Edits to a minibinder against CcmA

The target is the cell shape determination protein CcmA from Alphaproteobacteria, possibly a single domain of it: MEYKSNIQQKDKFKGNYFGTGEMILNGFFEGTIKIDKLYIRESANFIGHITAVEVFVHGNVKADIMTDKLHISSIGTVEGDIIYRSLKIDEGGFLKSSKVIKMSDKSILNNKVSKK

The starting minibinder has this sequence: SDDDNLPVESRFSNDENGRLKRVRAIVDGQVFILDIKDGEPTEPENFSEDLPPEIREAVRFAREIAEAVYESQQ

Modelled complex:
């Protein structure tokens, strides 16, 4: 079974979280997260660095994000550098960024693990 | 790095079919409207070759963002 973690609306966390599974953030988080799926709910504020397979933003994020899928909802806000494979921003979503870089599937195919 | 674009603040508006119709981009306090026509962002009406180079590059960056969002809706 995958972990599910939940940071409640009045909770404040500062630090690093490295895990698998899902996290639902409703409160304040400052620091670094590495996880499979991150849901930033409308009451949440995230500051720092995010590495995840999927990131869903309905709240406020000021962070550098590296992810396979970034979805910014109509009420979501993101400020920071973005490295992504798939990007979806709903109507009304906010992005403030100096660097938005799409990861290339060709780079993955050109990884020569077996050729020596 | 220090070679990044000026920050671009973007907001996104869709048409009735859920397709990206407009990006409102703010660069260094100046507003640029990128309308989407036939699947491509148009040049903002206030875009000019007389703009500072860094602003012109940031507006081009905003168009790349608009293209990425539009493509994700396909």
């Amino acid at each position: 079974m995958e972990y599910k973690s939940n940071i409640q609306q009045k909770d404040k966390f500062k630090g690093n979280y490295f895990g698998t599974g899902e996290m639902i953030l409703n409160g304040f988080f400052e620091g670094t997260i590495k996880i499979d799926k991150l849901y930033i709910r409308e009451s949440a504020n995230f500051i720092g660095h995010i590495t995840a397979v999927e990131v869903f933003v309905h709240g406020n994020v000021k962070a550098d994000i590296m992810t396979d899928k970034l979805h910014i909802s109509s009420i979501g806000t993101v400020e920071g550098d973005i490295i992504y494979r798939s990007l979806k921003i709903d109507e009304g979503g906010f992005l403030k960024s100096s660097k938005v870089i799409k990861m290339s599937d060709k780079s993955i195919l050109n990884n020569k693990v077996s050729k020596k | 790095s220090d070679d990044d674009n000026l920050p671009v603040e973007s907001r996104f508006s869709n048409d009735e079919n859920g397709r990206l119709k407009r990006v409102r981009a703010i660069v260094d306090g100046q507003v640029f409207i990128l309308d989407i026509k036939d699947g491509e962002p148009t040049e903002p009406e206030n875009f000019s070759e007389d703009l500072p180079p860094e602003i012109r590059e940031a507006v081009r960056f905003a168009r790349e963002i608009a293209e990425a969002v539009y493509e994700s809706q396909q």

All structures and binding outcomes here are computed predictions, not laboratory measurements.

The first mutant changes the binder's D to Y at position 4, E to A at position 9 and F to W at position 12, and is predicted to destabilize the complex greatly. In a loop, Y4 replaces an unfavorable like-charge pairing with target D81 by a hydrogen bond, but forfeits the salt bridge to target K99. On the first strand, A9 loses the salt bridge to target K96, while the bulkier W12 still lies against target I89. Either lost charge pair or the larger ring could be responsible.

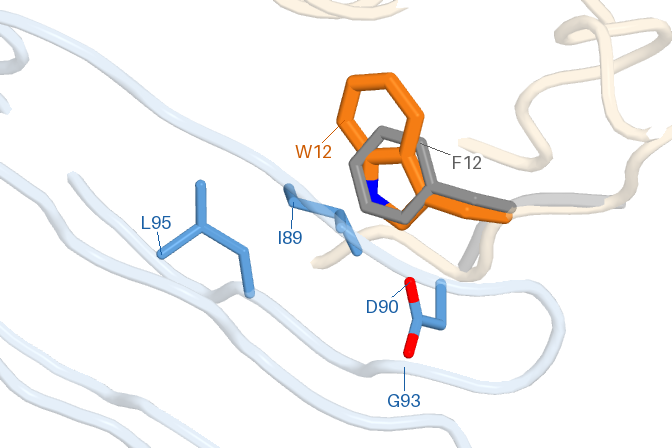
F to W at position 12 near target I89, D90, G93 and L95, with the old side chain gray, the new one orange and the target's residues blue. In every panel, a dashed line is a polar contact in that particular model; the text goes by what most predictions agree on, which may be fewer bonds.

Changing E to L at position 9, S to K at position 10 and A to Q at position 68 is also expected to hurt badly. In the parent, still the starting design, E9 pairs with target K96, the backbone of S10 bonds to target L95, and helix residue A68 grazes target Y84 and L87. The mutant cannot be placed reliably, so its contacts are unknown.

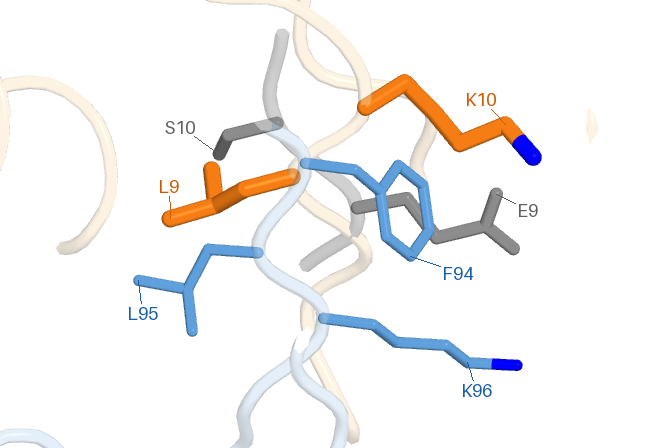
E to L at position 9 and S to K at position 10, overlaid on the parent's pose beside target F94, L95 and K96.

On its own, S to M at position 10 is predicted to stabilize the complex. Methionine keeps the backbone hydrogen bond to target L95 and adds side-chain packing against it. The binder's helix also gains contacts, I65 with target L95 and F61 with target S97. A flexible nonpolar chain probably covers the leucine better than a small hydroxyl can. This mutant becomes the parent.

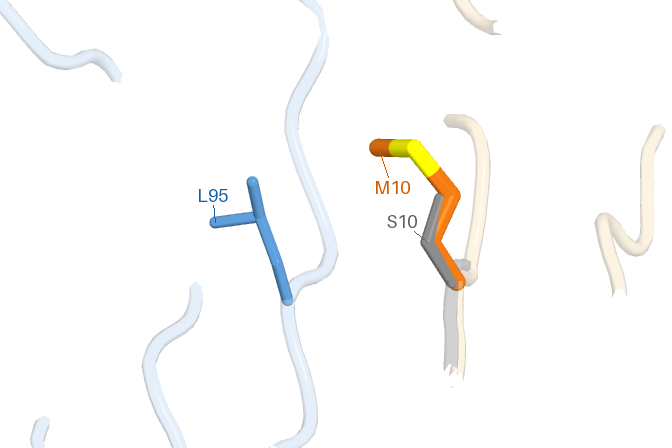
S to M at position 10 beside target L95.

The conservative edit R to K at position 11 is expected to hurt. Like arginine, lysine at this strand position bonds to the backbone of target G92 and rests on target F94, although binder N5 loses a hydrogen bond to target S98. Arginine's flat guanidinium group may suit the aromatic ring better, but the contacts do not settle this.

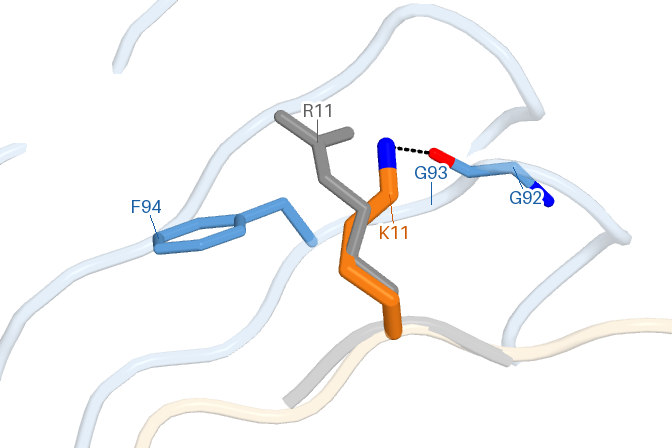
R to K at position 11 with target G92, G93 and F94.

A large destabilization is predicted for V to Q at position 8. The parent's V8 pairs its backbone with target S97, whereas the mutant has no dependable modelled arrangement. Valine's branched side chain favors strand geometry, so glutamine may loosen this end of the pairing, though that remains conjecture.

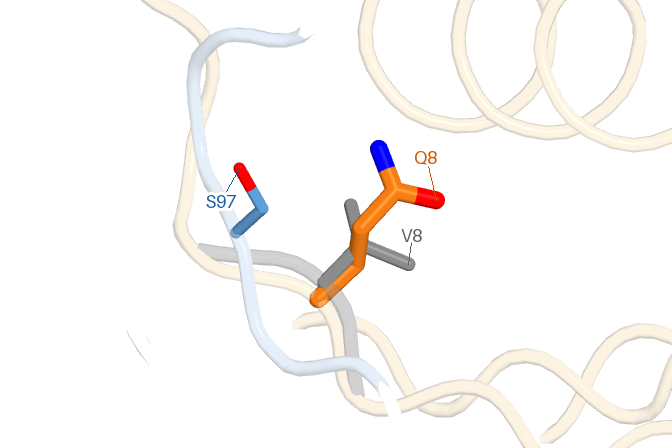
V to Q at position 8 next to target S97.

Together, E to G at position 9, R to H at position 11 and A to G at position 68 are expected to hurt severely. G9 gives up both the salt bridge to target K96 and the packing on target F94. H11 still meets that ring but no longer bonds to target G92, and G68, like the alanine, hardly reaches the target. Binder I65 also leaves target L95. Glycine tends to weaken strands and helices alike, which may compound these losses.

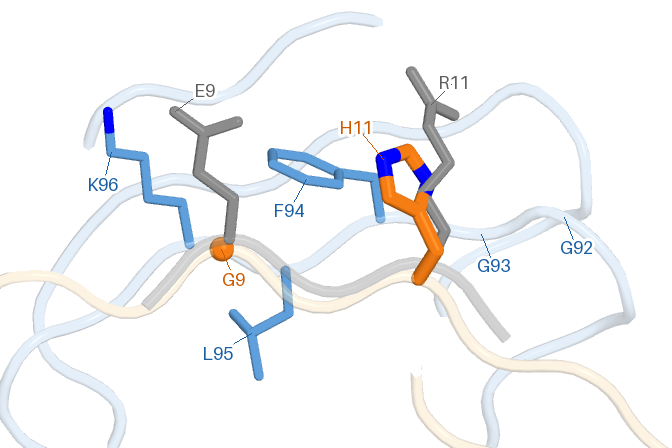
E to G at position 9 and R to H at position 11, with target G92 through K96.

The combination of N to L at position 5, L to I at position 34 and F to E at position 61 is predicted to destabilize the complex substantially. In the loop, L5 loses the asparagine's hydrogen bonds to target S98, while position 34, on the third strand, stays away from the target. F61 lies across target S97 through V100, but E61 offers only a hydrogen bond to the backbone of V100. A charge in this partly nonpolar site may be costly, though the edits are not separated.

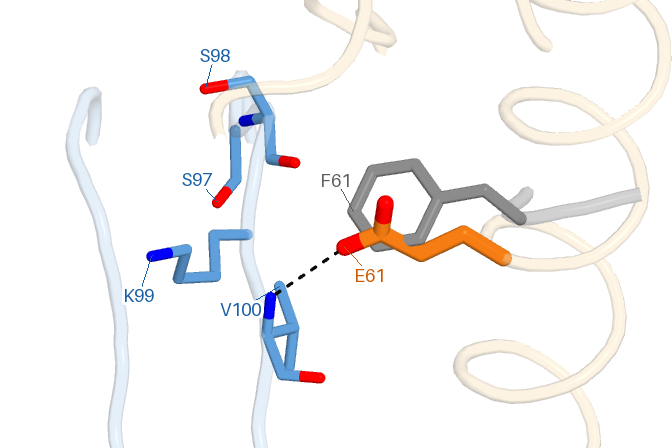
F to E at position 61 facing target S97, S98, K99 and V100.

With N to P at position 5, F to L at position 61 and I to V at position 65, the next mutant is predicted to stabilize the complex. P5 rests on target S98 without hydrogen bonds, L61 covers just target S98 and V100, and V65 keeps the isoleucine's contacts with target L95 and V100. Further along the helix, A68 now packs against target Y84, S72 meets target K88, and E71 forms a salt bridge with target K102. Smaller side chains may let the helix settle closer, and proline may stiffen the loop. All three edits pass into the new parent.

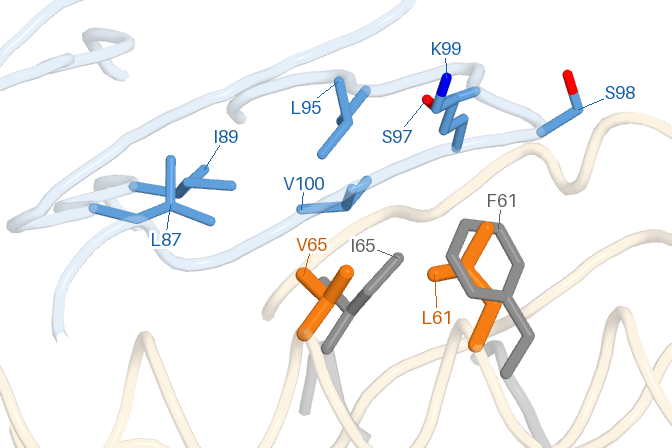
F to L at position 61 and I to V at position 65, with target residues including L95, S98 and V100.

Little change is expected from P to N at position 5, M to L at position 10 and S to T at position 13. N5 still touches target S98, and T13 only brushes target E91, as serine does. L10 retains the backbone bond to target L95 but not the packing. Unless the edits offset one another, neither proline nor methionine seems essential here. The parent stays.

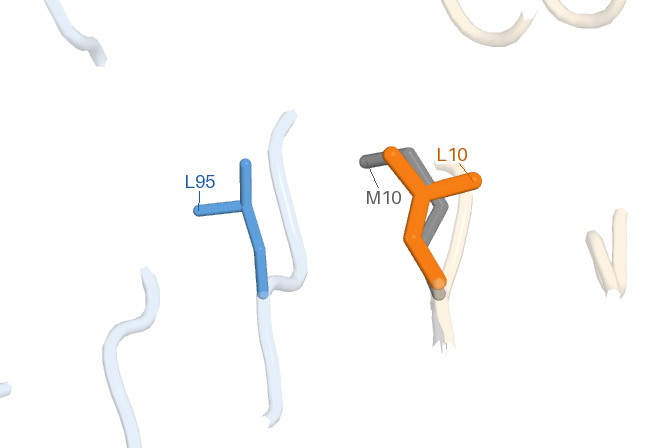
M to L at position 10 beside target L95.

F to Y at position 12, E to D at position 64 and A to V at position 68 leave predicted stability about level. Y12 preserves the packing on target I89 and the backbone bond to target G92. On the helix, D64 loses a marginal contact with target V100, and V68 covers target Y84 and L87 as alanine does. Binder E71 loses its salt bridge to target K102, suggesting that this pair contributes little.

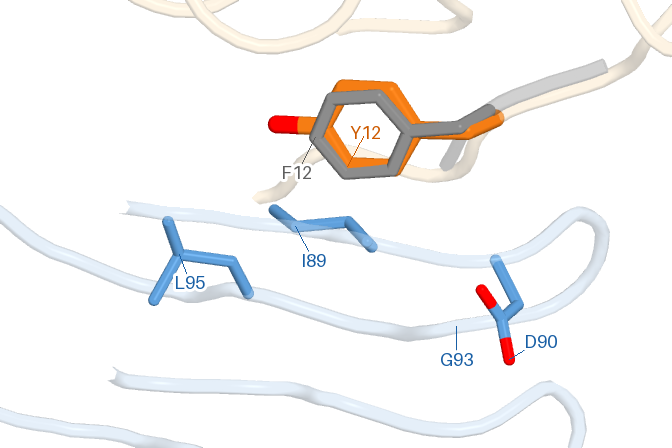
F to Y at position 12 near target I89, D90, G93 and L95.

The charge reversal E to R at position 9 is expected neither to help nor to hurt. The salt bridge to target K96 disappears, yet arginine still lies along target F94 and K96. Packing by a long side chain apparently matters more here than charge.

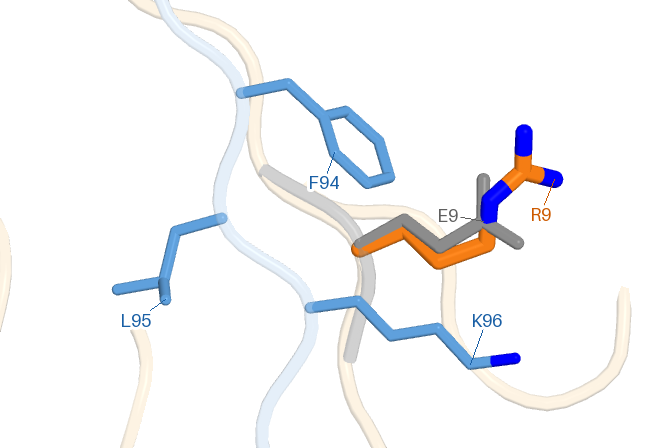
E to R at position 9 with target F94, L95 and K96.

Predicted stability falls with P to I at position 7, M to Y at position 10 and R to M at position 11. In the loop, I7 retains the contact with target K96, and Y10 keeps both interactions with target L95. M11, however, loses the hydrogen bond to target G92 and most of the contact with target F94, while binder L61 leaves target S98. Losing arginine is a plausible cause, since lysine alone is also expected to hurt.

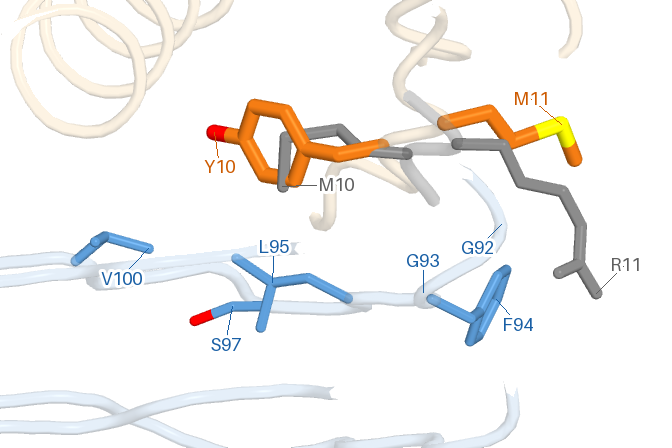
M to Y at position 10 and R to M at position 11, with target residues including G92, F94 and L95.

E to Q at position 9 has no appreciable predicted effect. Glutamine has nearly the shape of glutamate and packs against target F94 and K96 without a salt bridge, again suggesting that the charge is dispensable.

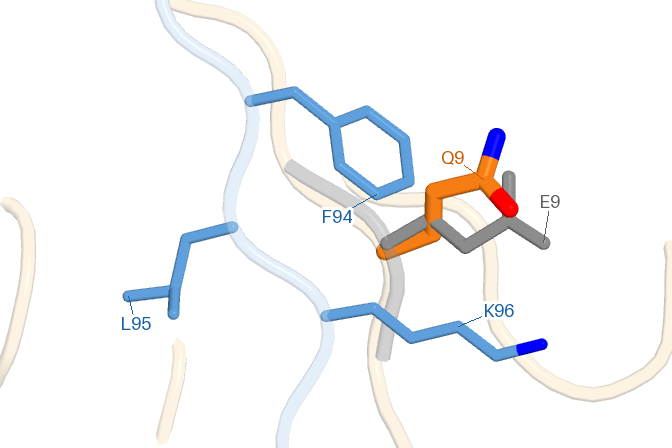
E to Q at position 9 with target F94, L95 and K96.

A mutant carrying E to D at position 9, F to W at position 12 and E to L at position 64 is expected to hurt greatly. D9 keeps the salt bridge to target K96, and L64 has no lasting target contact. W12 stays on target I89 and adds a hydrogen bond to the backbone of target G93, but binder N14 loses its bond to target E91. Both tryptophan mutants fare poorly, so the ring may crowd this loop, although both also shorten residue 9.

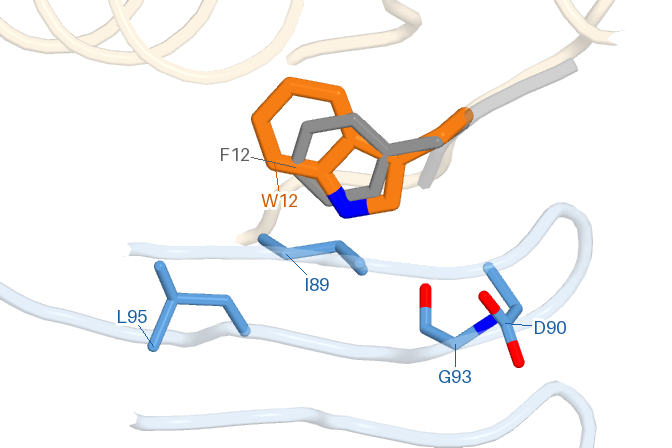
F to W at position 12 among target I89, D90, G93 and L95.

S to T at position 13, L to Y at position 61 and E to D at position 64 are predicted to destabilize the complex sharply. T13 again grazes target E91 and D64 stays clear of the target, while Y61 keeps target S98 but loses V100. Since T13 and D64 each appear in neutral mutants, tyrosine is the likeliest cause, perhaps because its long, rigid side chain fits poorly beneath the helix.

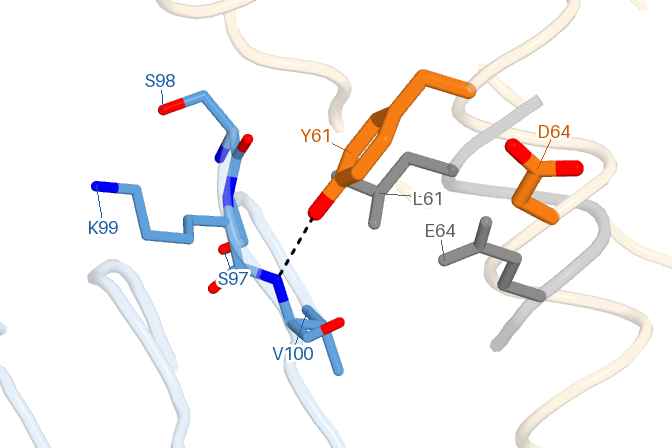
L to Y at position 61 and E to D at position 64, facing target S97 through V100.

The complex is predicted to be about as stable with P to E at position 5, I to T at position 55 and L to Q at position 61. E5 scarcely reaches target S98, and helix position 55 remains outside the interface. Q61 exchanges leucine's packing for hydrogen bonds to the backbone of target S98 and V100. A neutral amide can apparently compensate by satisfying these exposed backbone groups.

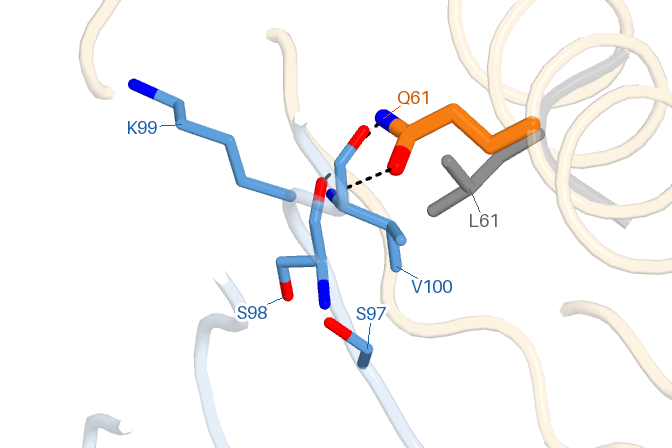
L to Q at position 61 facing target S97 through V100.

No real gain or loss is expected from E to W at position 64. Where glutamate only skims target V100, tryptophan bonds to its backbone, while binder S72 loses contact with target K88. This position probably lies at the rim, with room for bulk.

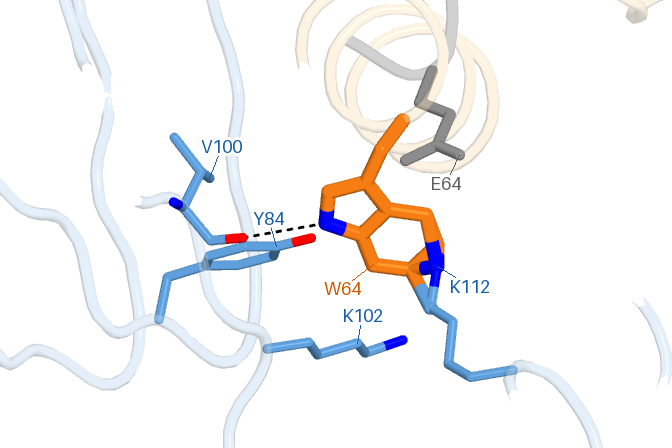
E to W at position 64 with target Y84, V100, K102 and K112.

F to M at position 12, S to T at position 13 and E to G at position 71 make little predicted difference. M12 maintains the contacts with target I89 and G92, so an aromatic ring seems unnecessary, and T13 remains peripheral. G71 removes the salt bridge to target K102, again without evident cost.

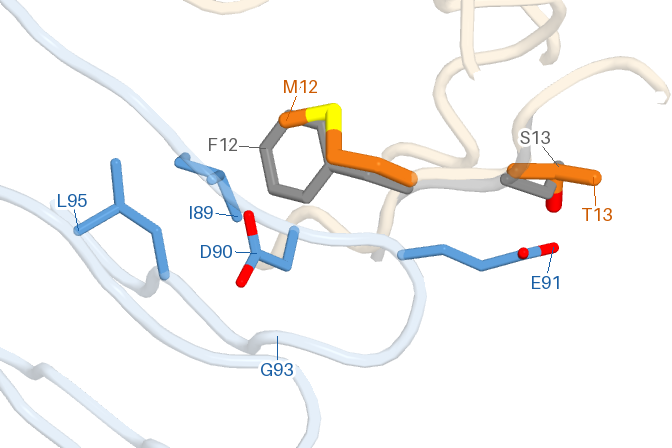
F to M at position 12 and S to T at position 13, with target residues including I89, E91 and L95.

The best design carries N to P at position 5, S to M at position 10, F to L at position 61 and I to V at position 65. It is predicted to form a much more stable complex than the starting design, with a confidently modelled interface: SDDDPLPVEMRFSNDENGRLKRVRAIVDGQVFILDIKDGEPTEPENFSEDLPPEIREAVRLAREVAEAVYESQQ

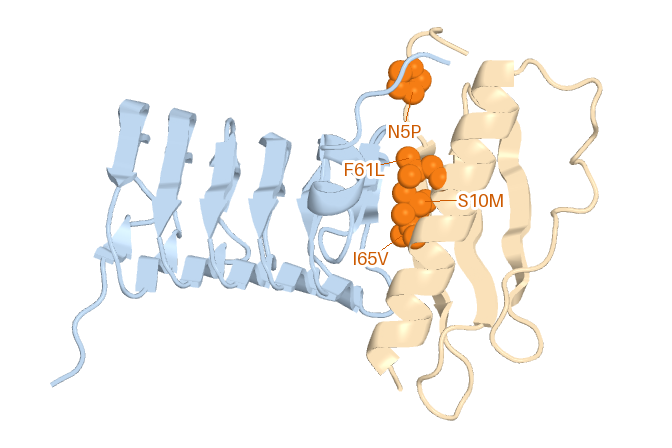
The whole final complex, with the target pale blue, the binder pale orange and side chains that differ from the start as orange spheres.

The predictions favor a binder strand whose backbone pairs with target S97, L95 and G92 through positions 8, 10 and 12. Along it, they favor valine at position 8, a long side chain of either charge or none (E, Q or R) at position 9, and arginine at position 11 against target F94 and G92. Position 10 suits methionine, or perhaps leucine, beside target L95, and position 12 accepts F, Y or M against target I89.

On the helix, the predictions favor moderate size: leucine or glutamine at position 61 against target S98 and V100, and compact nonpolar residues at positions 65, 68 and 69 over target L95, V100, Y84, L87 and I89. Binder positions 5, 13, 64 and 71 appear tolerant, and the salt bridges to target K96 and K102 seem optional. The clearest edits to avoid are glutamine at position 8 and lysine at position 11. Short residues at position 9, lysine at 10, tryptophan at 12 and glutamate or tyrosine at 61 are also suspect, though each appears only alongside other edits.